Q: The target is a bacterial GCN5-related N-acetyltransferase: MISSSAEHIRIELETPELLAEKLNAFVSEHWPSGEYDRDAMAFFLSCFETGGDAAQGWYGWYAINIDAAQGARALVGAGGYFGPPDADGIVEIGYSVLPEWQRRGYATEMVNMLVAHALSFDNISKIIAHTSAENIASVNVLTSCGFNAVATFEAKSEGNLRFEYLDRNLG

The starting nanobody, numbered sequentially along its chain, is: QLQLVESGGGLVQAGGSMRLSCAASGSILGLLMGWHRQAPGKQRELVAAISDDDTYYDDSVKGRFTISRDNTKNTVYLQMNSLKVEDTAVYYCARLNWYDFAYSYWGQGTQVTVSS

Here is the predicted structure of the unmutated complex.
């Protein structure tokens, strides 16, 4: 995965045709899709501009397929965080995989890499994710990656599930 | 999903002020929340967003609108000052998601009408 920067986001917003060269990867005509959209990009760019170097690595990450059968690199999705660790050392993760690349294990690989990246820092106490109970695919990915559903009455009552990865602080 | 109920909209003269409220059915702690608006014949657009430590404003509202949250009341606010006729829209409280992990969703909206 490649960590996004303010330059990447400006390219996506202003000169998207240059993104493939910047990533050294094929970029689908369907990129971006879903919830990773211009609103997300505007939010991330604003956060990079106010947070500087400390923000780097704590927002978007591009997922590149290195083992493509055609010998070419392809952008398969975006994943990452919703910002740097909070005062309690908590970060939230998420991912999106382009429809043509779904059901090939990329989501699981992305989640594992985001967990490993976060745990490489000493100030992370907990990694969290939220999804709906109806999103069976995401529930399965999180469970297979070592996340556990947290039994809170707010999450259960709205069909929204909170998942936690608690490697360092329950020891 | 949280139930999101907007209130505080209505008719206001240009130059006036209005405060919108969004009551959530459960905890909003740690969630990215925001406000969208949709004017007649236009697409829904993001107006402002707030996380624990970060705020975002669309350029058209910077300096005039302020988003805030009260996590103990599970409520998000949008203070709108120096209102213009162009701000006339239905305003939606939103739970925002940037990844397909969980989709963004909105309340039913509250009408804001700014008369000249």
């Amino acid at each position: 995965m490649i960590s996004s920067s303010a330059e990447h986001i400006r390219i996506e917003l202003e000169t998207p045709e240059l993104l493939a060269e910047k990533l050294n990867a094929f970029v689908s005509e369907h990129w971006p899709s879903g919830e990773y959209d211009r609103d997300a990009m505007a939010f991330f760019l604003s956060c990079f501009e106010t947070g500087g170097d400390a923000a780097q690595g704590w927002y978007g990450w591009y997922a590149i397929n290195i083992d493509a059968a055609q010998g070419a690199r392809a952008l398969v999705g975006a994943g990452g965080y919703f910002g740097p660790p909070d005062a309690d050392g908590i970060v939230e993760i998420g991912y999106s995989v382009l429809p043509e690349w779904q059901r090939r294990g990329y989501a699981t690989e992305m989640v594992n890499m985001l967990v490993a990246h976060a745990l490489s820092f000493d100030n992370i106490s907990k990694i969290i994710a939220h999804t709906s109970a109806e999103n069976i695919a995401s529930v399965n990915v999180l469970t297979s990656c070592g996340f556990n559903a947290v039994a809170t009455f707010e999450a259960k009552s709205e069909g929204n599930l909170r998942f936690e990865y608690l490697d360092r602080n329950l020891g | 999903q949280l139930q999101l109920v907007e209130s505080g909209g209505g008719l206001v003269q240009a130059g006036g002020s209005m405060r919108l409220s969004c009551a959530a059915s459960g905890s909003i702690l740690g969630l990215l929340m925001g406000w969208h608006r949709q004017a007649p014949g236009k697409q829904r657009e993001l107006v402002a967003a707030i996380s624990d430590d970060d705020t975002y404003y669309d350029d058209s509202v910077k300096g005039r609108f302020t988003i805030s949250r009260d996590n103990t009341k599970n409520t998000v606010y949008l203070q709108m000052n120096s209102l213009k006729v162009e701000d006339t829209a239905v305003y939606y409280c939103a739970r925002l998601n940037w990844y397909d992990f969980a989709y963004s969703y909105w309340g039913q909206g509250t009408q804001v009408t700014v008369s000249s």

A: All structures and effects on binding here are model predictions, untested by any assay.

Q: What happens with W98→P and F101→N together, in the binder's CDR3?

A: Predicted binding stays about the same. Proline keeps the backbone hydrogen bond with target Y36 and the packing on F44 and F82, but gives up D39, A40 and F43. Asparagine loses some of phenylalanine's packing while adding hydrogen bonds to the backbone of target Y95 and H130. Losses and gains may cancel, though this pair cannot separate them. Neither change is kept.

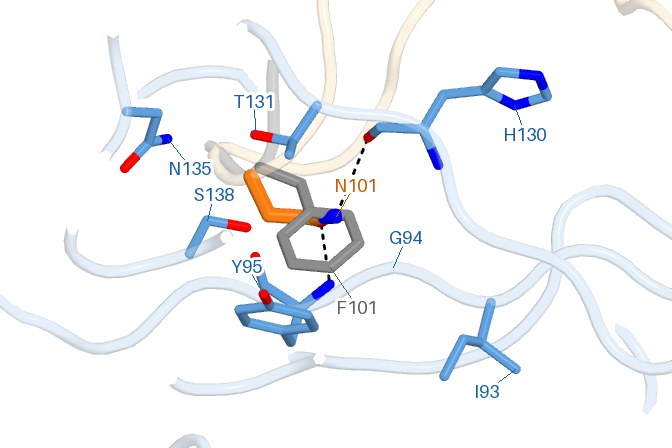
F101→N near target G94, Y95, H130 and T131, with the old side chain gray, the new one orange and target residues blue. Dashes in these pictures mark polar contacts in a single prediction; some don't hold up in repeat predictions, and the text doesn't count them.

Q: What about D52→G, in CDR2?

A: It is expected to reduce affinity. Binder D52 sits near target D86, so removing its negative charge might seem helpful, yet the variant cannot be placed reliably on the target. The contacts do not explain this; glycine may leave the loop too flexible.

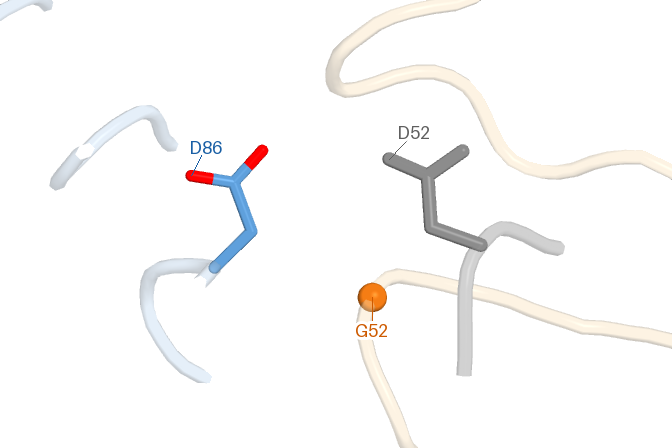
D52→G beside target D86.

Q: And the same substitution next door, D53→G?

A: The modelled interaction is essentially unchanged. Neither aspartate nor glycine makes a lasting contact here, which probably explains the tolerance. Binder L32 picks up packing on target F82, but the starting design stays in place.

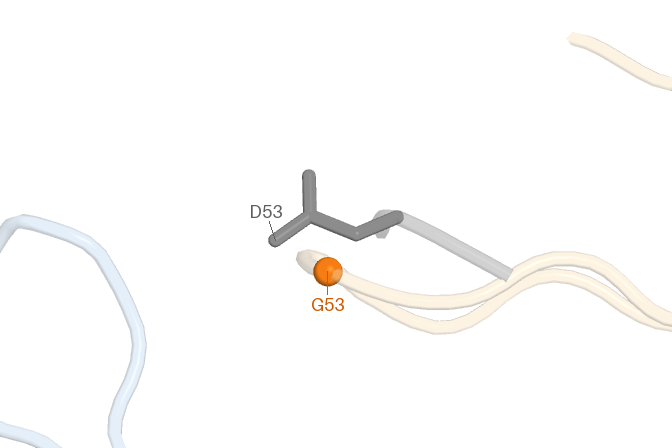
D53→G, with no target residue close enough to draw.

Q: Back in CDR3, how does D100→L fare?

A: It is predicted to diminish binding sharply. Binder D100 hydrogen-bonds to the backbone of target E35, packs on S96, and uses its own backbone to bond with Y95 and S96. Leucine's side chain cannot form hydrogen bonds, which plausibly unsettles this polar network, although the variant's position is too uncertain to show how.

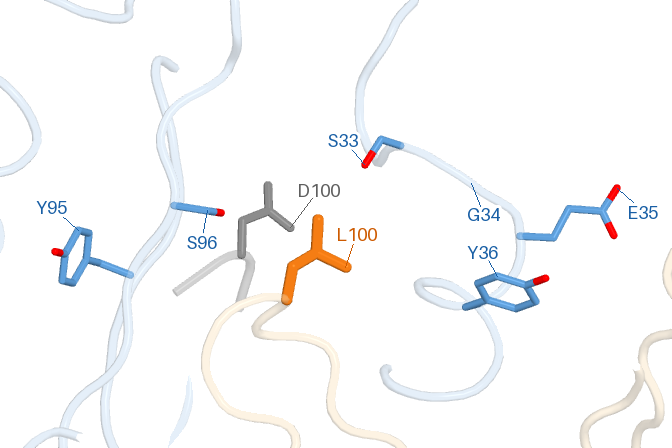
D100→L among target E35, Y36, Y95 and S96.

Q: What comes of pairing D54→Y in CDR2 with W98→D in CDR3?

A: The modelled interaction gets much weaker, and no dependable arrangement emerges. Originally, binder D54 hydrogen-bonds to target Y59, while binder W98 lies against target D39, A40, F43, F44 and F82. A negative charge seems ill suited to a largely hydrophobic patch bordered by an aspartate, but either change could be responsible.

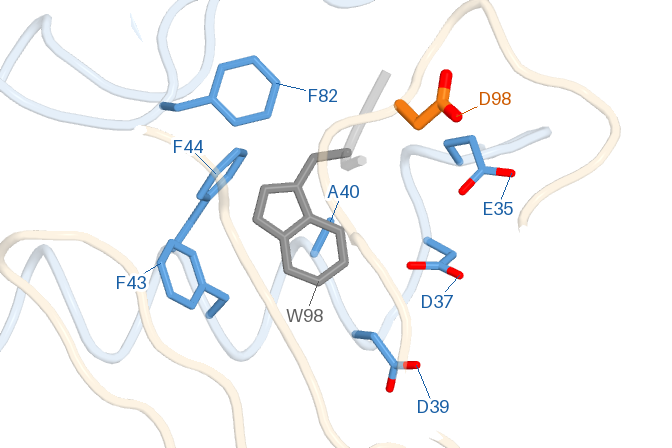
W98→D, laid onto the earlier design's pose, near target D39, F43, F44 and F82.

Q: Y103→F removes just a hydroxyl from CDR3. What does that do?

A: It is expected to reduce affinity greatly. Binder Y103 packs on target E35, and the phenylalanine variant has no trustworthy placement. That packing alone does not account for so large a drop.

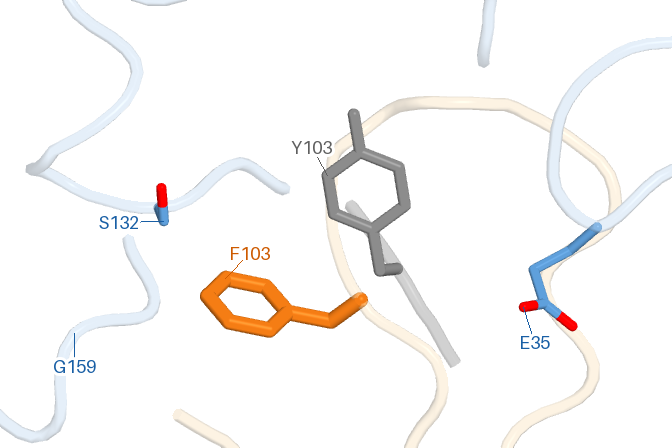
Y103→F near target E35, S132 and G159.

Q: How about R95→Y with N97→I, also in CDR3?

A: Together they are predicted to diminish binding severely. Binder R95 only grazes target E92 and H130, as binder N97 does target E35 and F82, and the variant's binding geometry is unresolved. Losing a positive charge near glutamate could matter, as could a disturbed loop shape, but neither change is isolated.

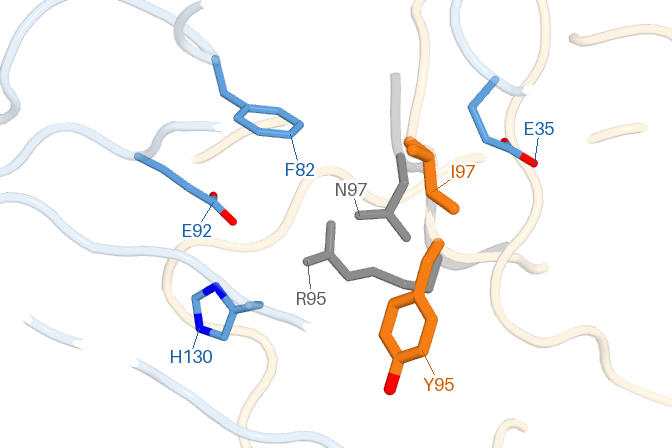
R95→Y and N97→I, laid onto the earlier design's pose, near target E35, F82, E92 and H130.

Q: What does F101→N do on its own?

A: The modelled interaction gets much stronger, making this the best design so far. Phenylalanine packs on target G94, Y95, A129, S138 and L142. Asparagine keeps the G94 and Y95 packing and the backbone's bond to T131, though the bond to N135 goes. It adds a backbone-to-backbone bond with target Y95, plus hydrogen bonds to the backbone of Y95 and H130.

This site apparently rewards a small amide that satisfies backbone groups more than it rewards hydrophobic bulk. The result also implies that W98→P cancels this gain in the first round, probably through lost packing.

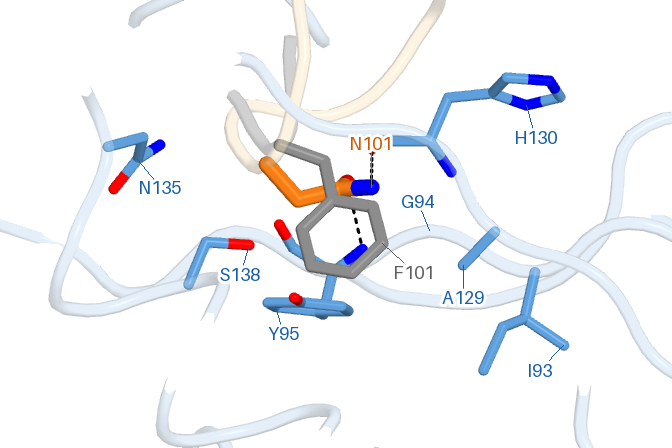
F101→N among target G94, Y95, A129, H130 and S138.

Q: With binder N101 carried forward, what follows from W98→F and Y103→G?

A: Expected affinity is about level, and neither is adopted. Phenylalanine reproduces tryptophan's contacts, including those with target F43, F44 and F82. Binder Y103 now only brushes target E35 and S132, and glycine still brushes E35, while binder A102 gains packing on target H130. Tyrosine thus looks dispensable in this combination, despite the earlier result with Y103→F.

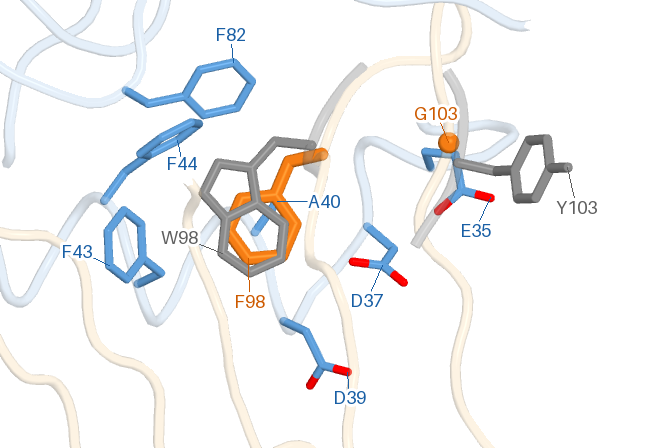
W98→F and Y103→G with target E35, D39, F43, F44 and F82.

Q: And D52→N in CDR2, with A102→G in CDR3?

A: The pair is predicted to boost binding, and both changes join the best design so far. Aspartate's like-charge pairing with target D86 gives way to an asparagine that packs on D86 and hydrogen-bonds to the backbone of target P84 and I90. Binder L29 gains packing on target D88 and I90, and binder S51 bonds to the backbone of target F82, although binder S104 loses its backbone bond to target E35.

Binder position 102 merely skims target E35 and H130 either way. The contacts point toward the neutral amide as the cause, but its share is not isolated.

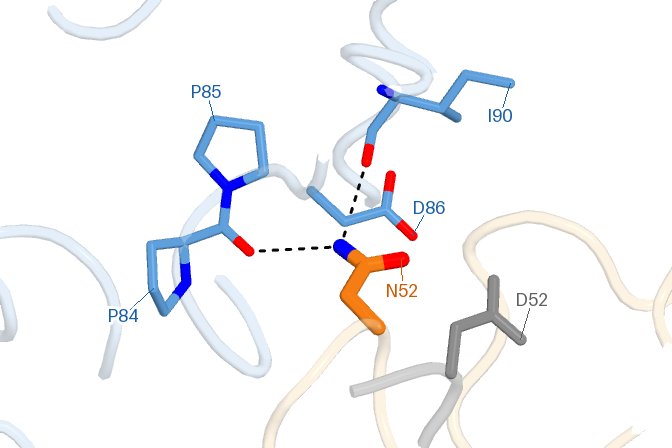
D52→N beside target P84, P85, D86 and I90.

Q: On that design, what is the effect of N101→L?

A: It is expected to reduce affinity. Leucine keeps the backbone pairing with target Y95 and adds packing on T131 and L142, but loses the other hydrogen bonds to Y95, H130 and T131. New bonds from binder N97 to target E92 and from binder G102 to target H130 apparently do not compensate. As the two side chains are similar in size, polarity is the likely difference, and asparagine stays.

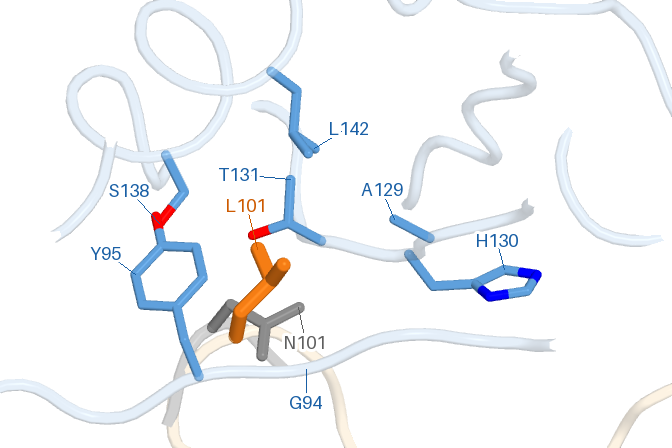
N101→L among target Y95, H130, T131 and L142.

Q: What if N52→F is combined with W98→M?

A: The modelled interaction becomes far weaker. Phenylalanine rests on target D86 and A87 but lacks the bonds to P84 and I90, and the salt bridge from binder R69 to target D86 disappears. Methionine retains tryptophan's contacts except for target D39. The larger visible disruption is around binder position 52, though both changes may contribute.

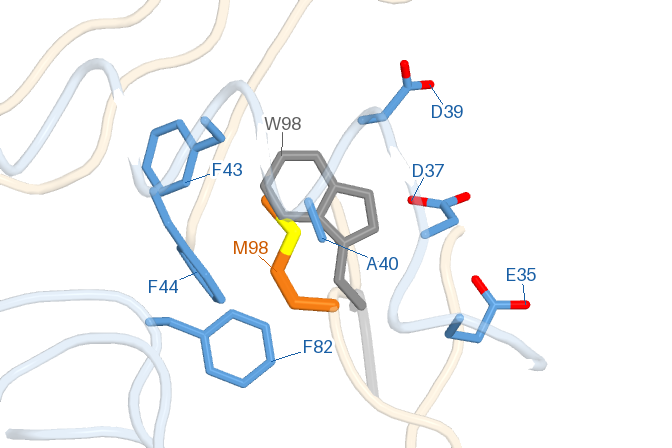
W98→M near target D39, A40, F43, F44 and F82.

Q: Turning to CDR1, how do L29→F and L31→W fare?

A: They are predicted to diminish binding substantially. Binder L29 packs on target D88 and I90, whereas phenylalanine hardly reaches D86 and D88. Binder L31 lightly touches target E92, I128 and H130, while tryptophan finds no consistent partner. Binder N52 also loses its bond to target P84. The bigger rings may fit poorly here, individually or together.

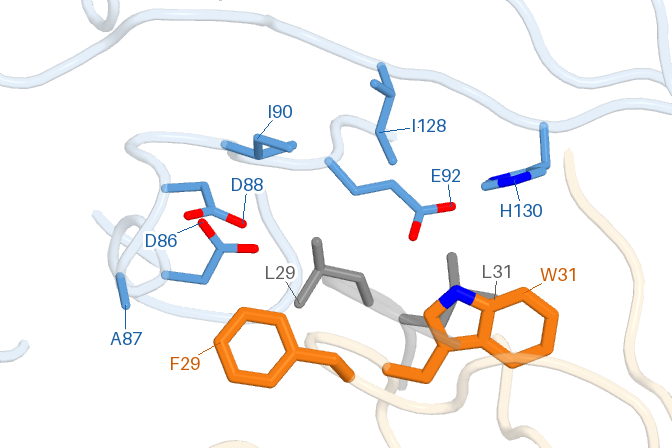
L29→F and L31→W near target D88, I90, E92, I128 and H130.

Q: What about a round with L32→E in CDR1 and D100→Y in CDR3?

A: This is expected to reduce affinity steeply, and it leaves the complex without a reliable structure. Binder L32 lies against target F43 and F82, an unpromising setting for a charge. Tyrosine, meanwhile, replaces the compact aspartate that bonds to the backbone of target E35. Harm there would agree with D100→L, but the two effects cannot be separated.

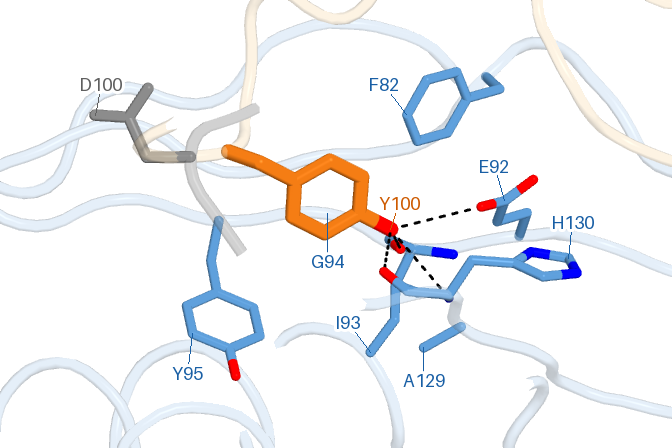
D100→Y with target F82, E92, G94, Y95 and H130.

Q: And N52→L together with N101→W?

A: The modelled interaction gets much weaker, with no convincing fit to the target. Both binder asparagines hydrogen-bond to target backbone, at P84 and I90 for position 52 and at Y95 and H130 for position 101. Leucine has no polar group to offer and tryptophan is far bulkier, so both sites may suffer.

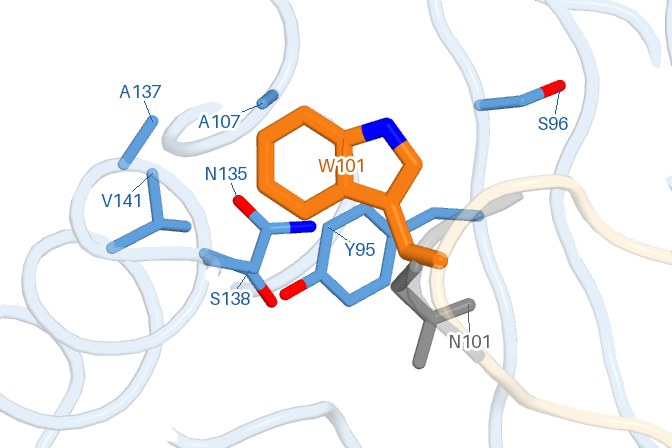
N101→W near target Y95, S96, N135, S138 and V141.

Q: Which design ranks highest overall?

A: The one carrying D52→N, F101→N and A102→G, which is predicted to bind far more strongly than the start, with a confidently modelled interface: QLQLVESGGGLVQAGGSMRLSCAASGSILGLLMGWHRQAPGKQRELVAAISNDDTYYDDSVKGRFTISRDNTKNTVYLQMNSLKVEDTAVYYCARLNWYDNGYSYWGQGTQVTVSS

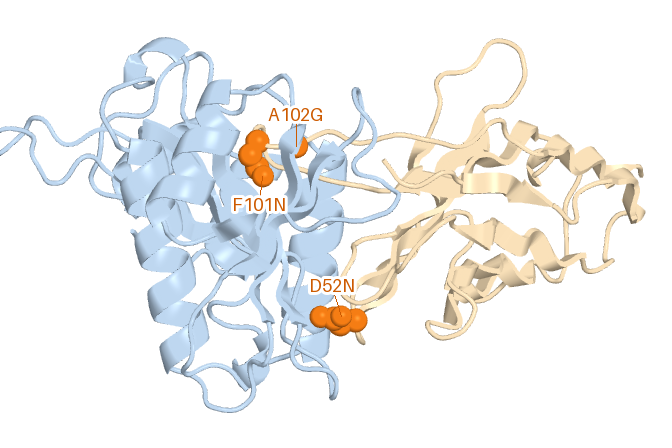
The whole final complex, with the target pale blue, the binder pale orange and side chains that differ from the start as orange spheres.

Q: So what does this target want from a binder?

A: The predictions favor a CDR3 that combines aromatic packing with hydrogen bonds to target backbone. Binder position 98 suits tryptophan, or apparently phenylalanine, against target F43, F44 and F82. Binder Y99, never varied, packs alongside. Positions 100 and 101 do best with short polar side chains: aspartate by target E35 and S96, and asparagine by target Y95 and H130.

Outside CDR3, the favored design puts a neutral asparagine at 52 beside target D86. It keeps leucine at 29 against target I90, and at 32 against target F43 and F82.

The predictions disfavor leucine at binder position 100, leucine or phenylalanine at 101, glycine at 52, proline at 98 and, for unclear reasons, phenylalanine at 103. With less certainty, since the changes come in pairs, they also argue against negative charge at 32 or 98, hydrophobic residues at 52, larger rings at 29 and 31, and replacing R95 and N97 together.